# Minibinder variants against a Kre9/Knh1-like domain

The target was the yeast cell wall synthesis Kre9/Knh1-like N-terminal domain-containing protein from Agaricales.

Target sequence: MFLKSLTALALASFSAARIILQVPTNPVVGAETDINWSSDSASDPQSFTLFLLDANNLPFGLSANFGEVETSTGGTTVTIPSTVHEGQYVLRAVNSTSVDFVFATSPQFDITT

Starting minibinder, 94 residues: QREYSRVATLLVYAGGRTFYVSIGRLKDDPNQYDVAVNDEDGREVFATVPAEPIADGLARLTKVFETPDDRFTVTIRFRADGDLSGARATIEFQ

Predicted structure:
Amino acid sequence: MFLKSLTALALASFSAARIILQVPTNPVVGAETDINWSSDSASDPQSFTLFLLDANNLPFGLSANFGEVETSTGGTTVTIPSTVHEGQYVLRAVNSTSVDFVFATSPQFDITT
Amino acid sequence: QREYSRVATLLVYAGGRTFYVSIGRLKDDPNQYDVAVNDEDGREVFATVPAEPIADGLARLTKVFETPDDRFTVTIRFRADGDLSGARATIEFQ
Repeated sequence: MFLKSLTALALASFSAARIILQVPTNPVVGAETDINWSSDSASDPQSFTLFLLDANNLPFGLSANFGEVETSTGGTTVTIPSTVHEGQYVLRAVNSTSVDFVFATSPQFDITT
Repeated sequence: QREYSRVATLLVYAGGRTFYVSIGRLKDDPNQYDVAVNDEDGREVFATVPAEPIADGLARLTKVFETPDDRFTVTIRFRADGDLSGARATIEFQ
């Protein structure tokens, strides 16, 4: 009885991750690009995997896997692969072992050549 | 334009490479599934594939993809009711 109550209280107090992915400044195909985020919730994961997705092919359209990053760093520098096309994209922060679990999605932005 | 009643994305390691297998059950035709396979460079193959019921309340779809560099078969198994939460995918190179 008390264990179920504690579990219910813990579930009721659980908040979603509060990672907020920022739109990259002037991202260019083939170039290094700074990606930044904020994280200030106790519920935030210690790390996440950073995806680039084609905004016009959602829910599909994985265009790059930038790899796992530490949440606490607040940013990373990536290279936009030369295989990425000019177009509209979003960033997605996902659970590295269960990539369907999404912590955050950025606003849409353009990548140019 | 296309709407999905269920979606999933799965990591698949095959041939020393990492693939992302995405599947969406079509809302307007629930016997059909959109399947995409992306490599680490974002190259994508895509098809609409029917699923077949198999034993034990499961369903399976199978699709052969060809690119200039590869020929491979994707097999995805999931619950026959189209619940993709436990889906599993394999890739087999020819």

Nothing here was measured: every structure and every effect on binding was predicted by computation.

## Variant 1: p.Asn38Ala and p.Arg43Tyr

The predicted annotation for p.Asn38Ala with p.Arg43Tyr was affinity-reducing. Binder Asn38, in strand 3, had rested against target Leu62 and hydrogen-bonded to its backbone, while binder Arg43, in strand 4, had no stable contact. The variant could not be placed confidently on the target. Alanine cannot make that side-chain hydrogen bond, a plausible cause, though the tyrosine may have contributed. The starting design remained the running best.

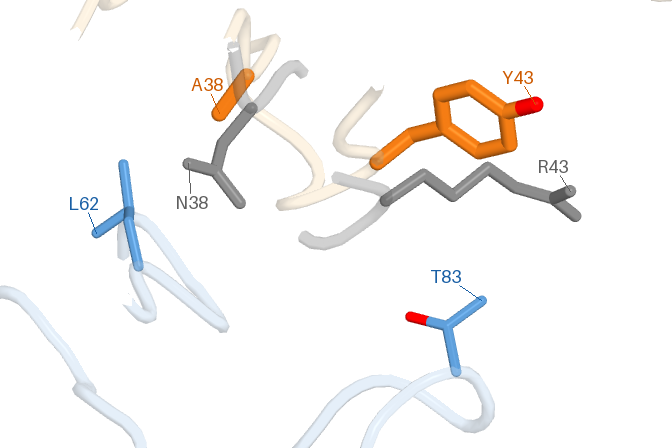
Binder replacements p.Asn38Ala and p.Arg43Tyr with target Leu62 and Thr83; in close-ups, old side chains are gray, new ones orange and target residues blue. Here and below, any dashes link polar atoms that lie close in one sampled model; the discussion ignores those that don't recur across predictions.

## Variant 2: p.Tyr4Phe and p.Ser22Ala

The computed binding call for p.Tyr4Phe with p.Ser22Ala was a large gain. Binder loop residue Tyr4 had lain against target Pro59 and Phe60, and Phe4 kept only the Phe60 contact. Binder position 22, in strand 2, touched Phe60 before and after. Each replacement removed a hydroxyl beside this aromatic ring, which probably suited a nonpolar surface, but their effects were not separated.

Elsewhere, binder Tyr20 left target Asn65 and hydrogen-bonded to the Pro59 backbone. Binder Thr9 lost its packing on target Val99 and added a side-chain hydrogen bond to Asp100. Both replacements were carried forward.

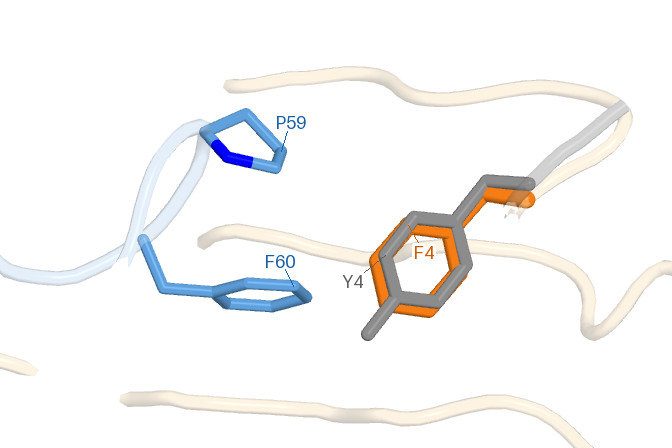
Binder p.Tyr4Phe with target Pro59 and Phe60.

## Variant 3: p.Gln32Arg

Against the target, the p.Gln32Arg variant was predicted to perform on par with the running best. Neither side chain at this binder strand 3 position engaged the target consistently, so the added charge apparently had no partner. Binder Tyr20 picked up a contact with target Leu53, without evident benefit. Gln32 was retained.

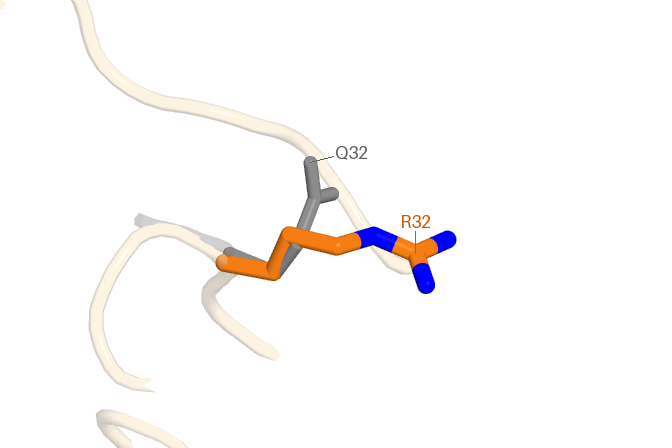
Binder p.Gln32Arg, with no target residue close enough to be drawn.

## Variant 4: p.Leu10Phe

What p.Leu10Phe did to modelled binding, relative to the running best, was improve it greatly. Leucine and phenylalanine at this binder strand 1 position both only grazed target Val99, so their direct contacts did not explain the gain. The neighbouring binder Thr9, however, now packed against target Pro59. The larger ring may have helped seat the strand. Phe10 joined Phe4 and Ala22 in the running best.

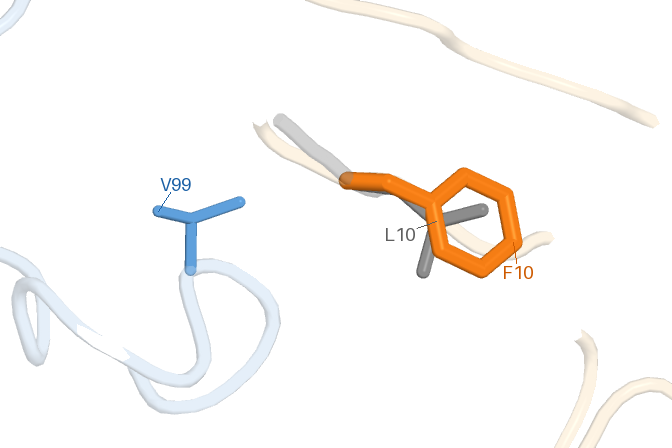
Binder p.Leu10Phe with target Val99.

## Variant 5: p.Phe4Met and p.Thr9Ile

When p.Phe4Met and p.Thr9Ile were introduced into the running best, predicted binding declined sharply. Binder Met4 still met target Phe60, though with a flexible chain in place of a ring. In strand 1, binder Ile9 kept the backbone hydrogen bond to target Asp100 but lost threonine's side-chain bond to it and the packing on Pro59. Binder Leu11 also separated from target Phe51, and binder Glu40 stopped packing on target Asn65. A hydroxyl likely suited Asp100 better than a hydrocarbon, although either replacement could have been costly. Neither was kept.

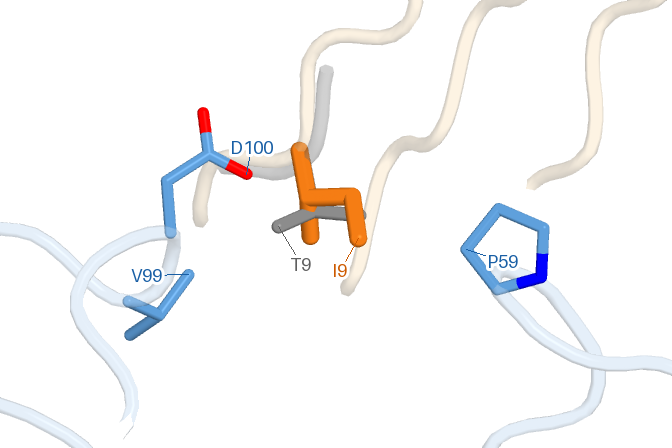
Binder p.Thr9Ile with target Pro59, Val99 and Asp100.

## Variant 6: p.Asp39Val and p.Glu40Arg

The pair p.Asp39Val and p.Glu40Arg was annotated as affinity-reducing in the prediction. Binder Asp39, ending strand 3, had only brushed target Leu62, but the adjoining loop residue Glu40 had packed on target Asn65 and shared a backbone hydrogen bond with it. Neither new residue held a contact.

The losses extended to binder Gly42 with target Ser63, binder Arg43 with target Thr83, and binder Thr9 with target Pro59. Binder Phe4 and Ala22 reached Pro59, and binder Glu44 hydrogen-bonded to target Asn57, suggesting a shifted pose that did not make up for the detached loop. The running best stood.

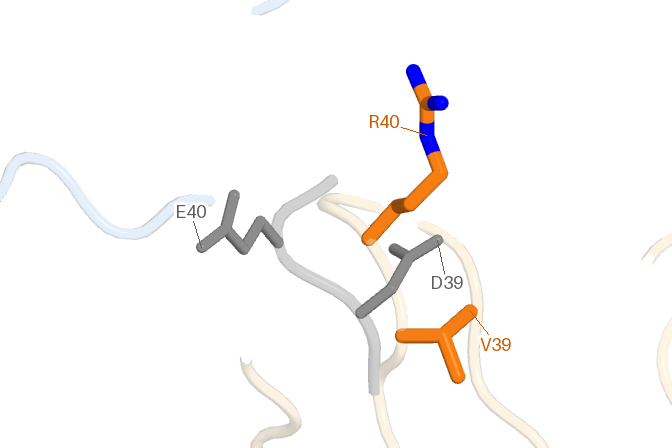
Binder p.Glu40Arg and p.Asp39Val, with the old binder laid onto the new pose and no target residue near enough to be drawn.

## Variant 7: p.Asp34Glu and p.Asp41Ile

The predicted binding call for p.Asp34Glu with p.Asp41Ile was no change. In binder strand 3, Glu34 lay against target Phe60 as aspartate had. In the binder loop, Ile41 preserved both the packing on target Pro81 and the backbone hydrogen bond to Thr83. A main-chain bond needs no particular side chain, which may explain the tolerance for such different chemistry. Neither replacement was adopted.

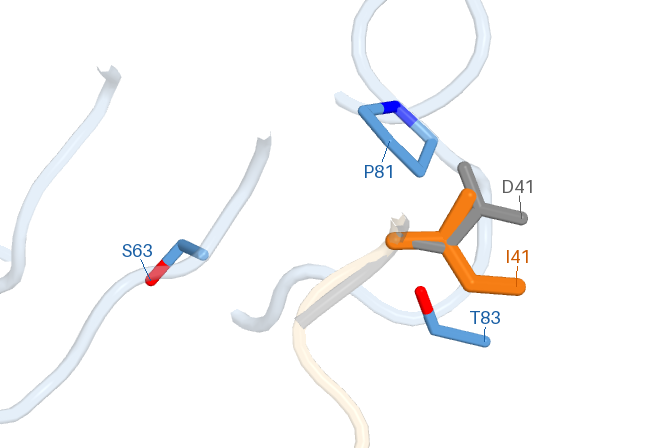
Binder p.Asp41Ile with target Ser63, Pro81 and Thr83.

## Variant 8: p.Ala8Arg and p.Gly42Ala

Against the target, the variant with p.Ala8Arg and p.Gly42Ala performed far worse than the running best in the calculation. Binder Ala8, in strand 1, had hardly reached target Asp100, whereas Arg8 formed a salt bridge with it. In strand 4, binder Ala42 pressed against target Leu62 and Ser63 but lacked glycine's backbone hydrogen bond with Ser63.

Binder Glu40 lost its backbone bond with target Asn65, and binder Thr9 and Leu11 came away from target Pro59 and Phe51, respectively. The added methyl may have wedged the backbones apart, though it was not tested alone. The salt bridge did not rescue the pair, which was dropped.

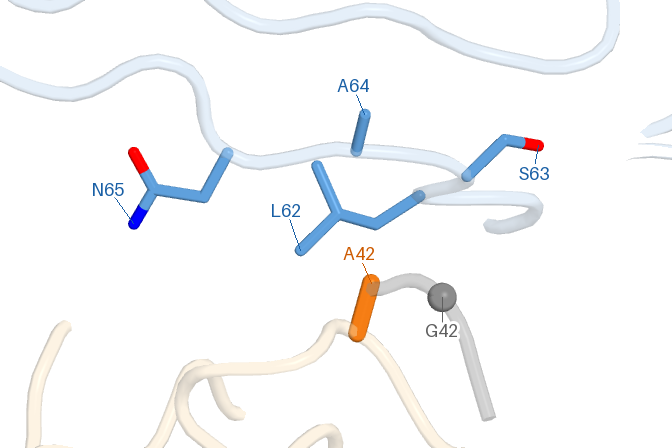
Binder p.Gly42Ala with target Leu62, Ser63, Ala64 and Asn65.

## Variant 9: p.Glu40Tyr

Relative to the running best, what p.Glu40Tyr did to expected binding was reduce it. Binder Tyr40 packed on target Phe51 in place of Asn65, while still hydrogen-bonding to Asn65 through backbone. Binder Leu11 lost Phe51, and binder Asp41 lost target Pro81 and Thr83. New contacts from binder Tyr20, Glu44 and Phe46 to target Val99, Gly61 and Phe60, respectively, did not compensate. The ring seemed to reach a hydrophobic partner at the cost of the loop's fit. Glu40 stayed.

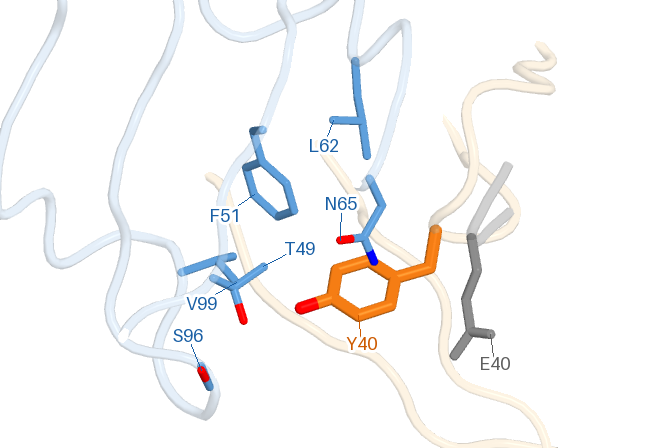
Binder p.Glu40Tyr with target Thr49, Phe51, Leu62, Asn65, Ser96 and Val99, the old binder laid onto the new pose.

## Variant 10: p.Phe10Leu and p.Tyr20Phe

With p.Phe10Leu and p.Tyr20Phe introduced, computed binding fell steeply. No reliable pose emerged. Binder Tyr20, in strand 2, had packed on target Phe51 and Leu62 and hydrogen-bonded to the Pro59 backbone, a bond that phenylalanine's side chain cannot make. Restoring binder Leu10 undid an earlier gain, but variant 2 had docked with that leucine, so the loss of the pose pointed to the missing hydroxyl. Both replacements were discarded.

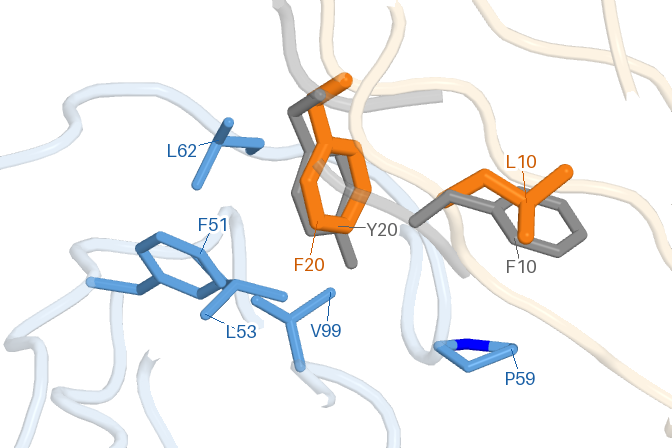
Binder p.Tyr20Phe and p.Phe10Leu with target Phe51, Leu53, Pro59, Leu62 and Val99.

## Variant 11: p.Tyr20Gln and p.Glu40Tyr

The computed annotation for p.Tyr20Gln with p.Glu40Tyr was strongly affinity-reducing. The model found no dependable arrangement of the complex. Binder Tyr40 alone had still docked, which implicated binder Gln20. Glutamine can hydrogen-bond, but it presumably lacked the reach toward target Pro59 and the flat ring that had covered Phe51 and Leu62. The running best was unchanged.

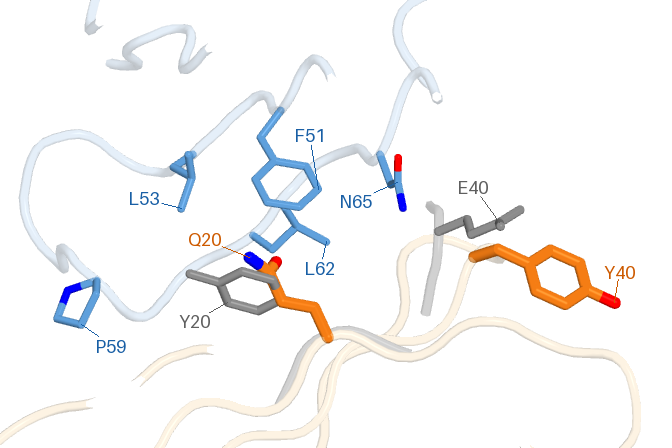
Binder p.Tyr20Gln and p.Glu40Tyr with target Phe51, Leu53, Pro59, Leu62 and Asn65, the variant laid onto the earlier design's pose.

## Variant 12: p.Phe10Val

The modelled binding call for p.Phe10Val was a large loss. Binder Val10 skimmed target Val99 much as phenylalanine had, but binder Thr9 no longer packed on target Pro59. That contact was thus present with phenylalanine and absent with both leucine and valine, consistent with the ring acting indirectly on strand 1. Phe10 was retained.

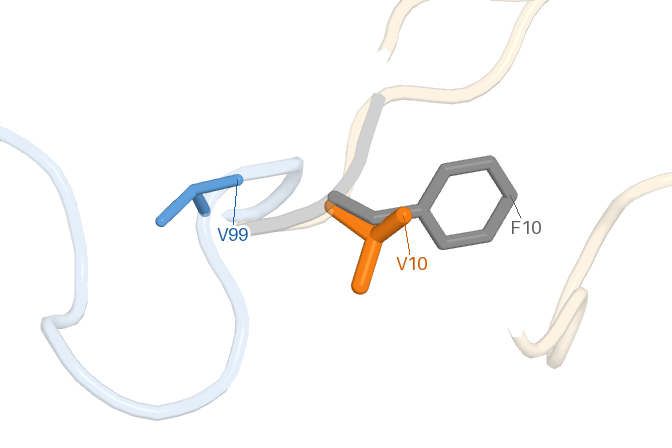
Binder p.Phe10Val with target Val99.

## Variant 13: p.Phe4Ile and p.Glu44Asp

The variant carrying p.Phe4Ile and p.Glu44Asp was predicted to perform far worse than the running best. Its position on the target was uncertain. Binder Phe4 had rested on target Phe60, whereas binder Glu44, in strand 4, had scarcely met target Gly61. Loss of the aromatic pairing seemed the likelier cause, though the shorter acid could not be excluded. Neither was kept.

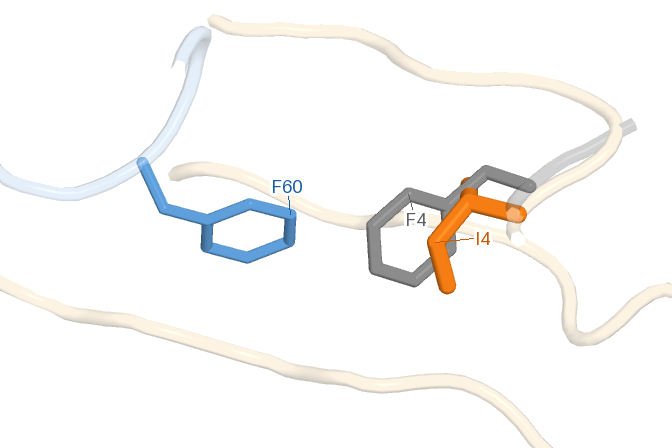
Binder p.Phe4Ile with target Phe60, the variant laid onto the earlier design's pose.

## Variant 14: p.Ala22Ile and p.Arg43Tyr

What p.Ala22Ile and p.Arg43Tyr did to predicted binding was reduce it severely. No trustworthy complex was obtained. Binder Ala22 had sat against target Phe60, where branched isoleucine may not have fitted. However, binder Arg43 packed on target Thr83 in the running best, and Tyr43 had also featured in the poorly placed variant 1, so either replacement could have been responsible. Both were set aside.

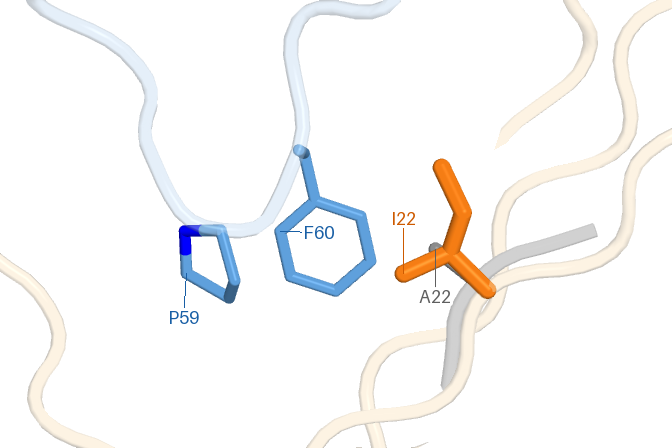
Binder p.Ala22Ile with target Pro59 and Phe60.

## Variant 15: p.Thr9Ser and p.Ala36Met

When p.Thr9Ser and p.Ala36Met entered the running best, modelled binding declined greatly. Binder Ser9 preserved the hydrogen bonding to target Asp100 but, without threonine's methyl, lost Pro59. In strand 3, binder Met36 touched target Phe60 as alanine had. Binder Tyr20 gained target Val99, while binder Glu40 and Asp41 stopped packing on target Asn65 and Pro81, respectively. The missing methyl, crowding by methionine, or both may have loosened the fit. The pair was not carried forward.

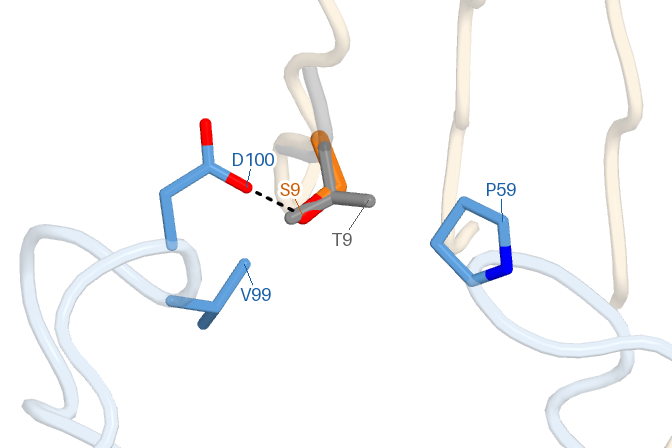
Binder p.Thr9Ser with target Pro59, Val99 and Asp100.

## Variant 16: p.Ala8Arg and p.Asn38Gln

The prediction annotated p.Ala8Arg with p.Asn38Gln as strongly affinity-reducing. The binder had no well-defined pose. Glutamine's extra methylene may have misplaced the amide that binder Asn38 had offered to the target Leu62 backbone. Yet binder Arg8, near target Asp100, had also appeared in the much weaker prediction for variant 8, leaving the cause open. The running best stood.

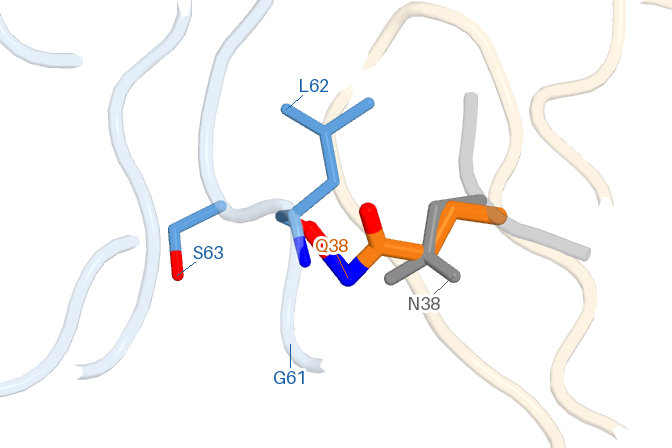
Binder p.Asn38Gln with target Gly61, Leu62 and Ser63.

## Variant 17: p.Phe4Tyr and p.Tyr20Thr

The expected binding call for p.Phe4Tyr with p.Tyr20Thr was a large loss. The complex could not be modelled with confidence. Binder Tyr4 had allowed docking beside target Phe60 in the starting design, making binder Thr20 the stronger suspect. Threonine has a hydroxyl but was probably too short to reach target Pro59 or cover Phe51 and Leu62. Neither replacement was adopted.

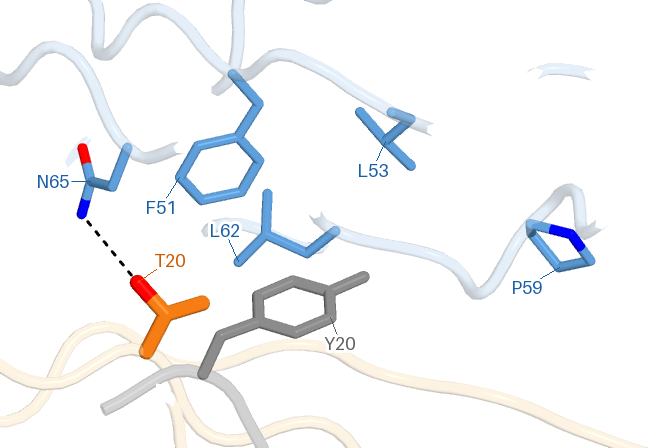
Binder p.Tyr20Thr with target Phe51, Leu53, Pro59, Leu62 and Asn65.

## The best design

The best design overall was variant 4, carrying p.Tyr4Phe, p.Leu10Phe and p.Ser22Ala. It had a confidently modelled interface and was predicted to bind far better than the start.

Final sequence: QREFSRVATFLVYAGGRTFYVAIGRLKDDPNQYDVAVNDEDGREVFATVPAEPIADGLARLTKVFETPDDRFTVTIRFRADGDLSGARATIEFQ

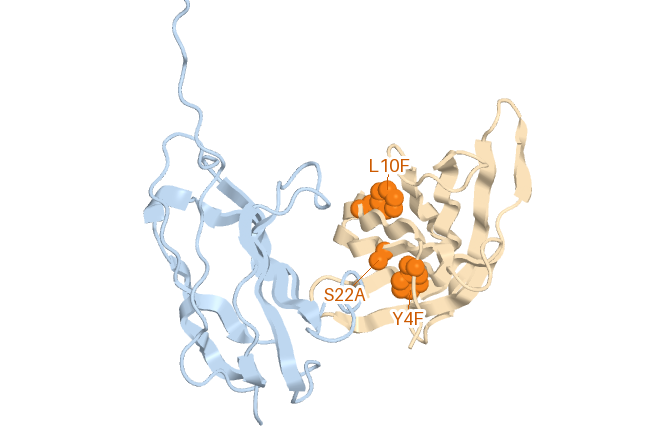
The whole final complex, with the target pale blue, the binder pale orange and side chains that differ from the start as orange spheres.

## What the predictions favored

Around target Phe60, the predictions favored an aromatic ring and small nonpolar side chains: binder Phe4, Ala22 and Ala36, with Asp34 alongside and Val7 on neighbouring target Pro59. Binder position 20 called for tyrosine, its ring on target Phe51 and Leu62 and its hydroxyl toward the Pro59 backbone. In binder strand 1, Thr9 supplied both a hydroxyl for target Asp100 and packing for Pro59, while Leu11 covered target Phe51 and Val99. Binder Phe10 was the only gain traced to a single replacement, despite its marginal direct contact.

The models also favored close backbone contacts: binder Asn38 with target Leu62, binder Glu40 with target Asn65, binder Gly42 with target Ser63, and binder Asp41 with target Thr83, against which binder Arg43 also packed. Binder positions 32, 34 and 41 tolerated the replacements tried.

The predictions argued against smaller aliphatic residues at binder position 10 and tyrosine at 40. On evidence from paired replacements, they also disfavored changing binder Thr9, Tyr20 or Asn38, removing the ring at 4, placing arginine at 8 or 40 or tyrosine at 43, and adding bulk at 22, 36 or 42. A new salt bridge or aromatic contact brought no predicted benefit when the existing backbone hydrogen bonds and packing gave way.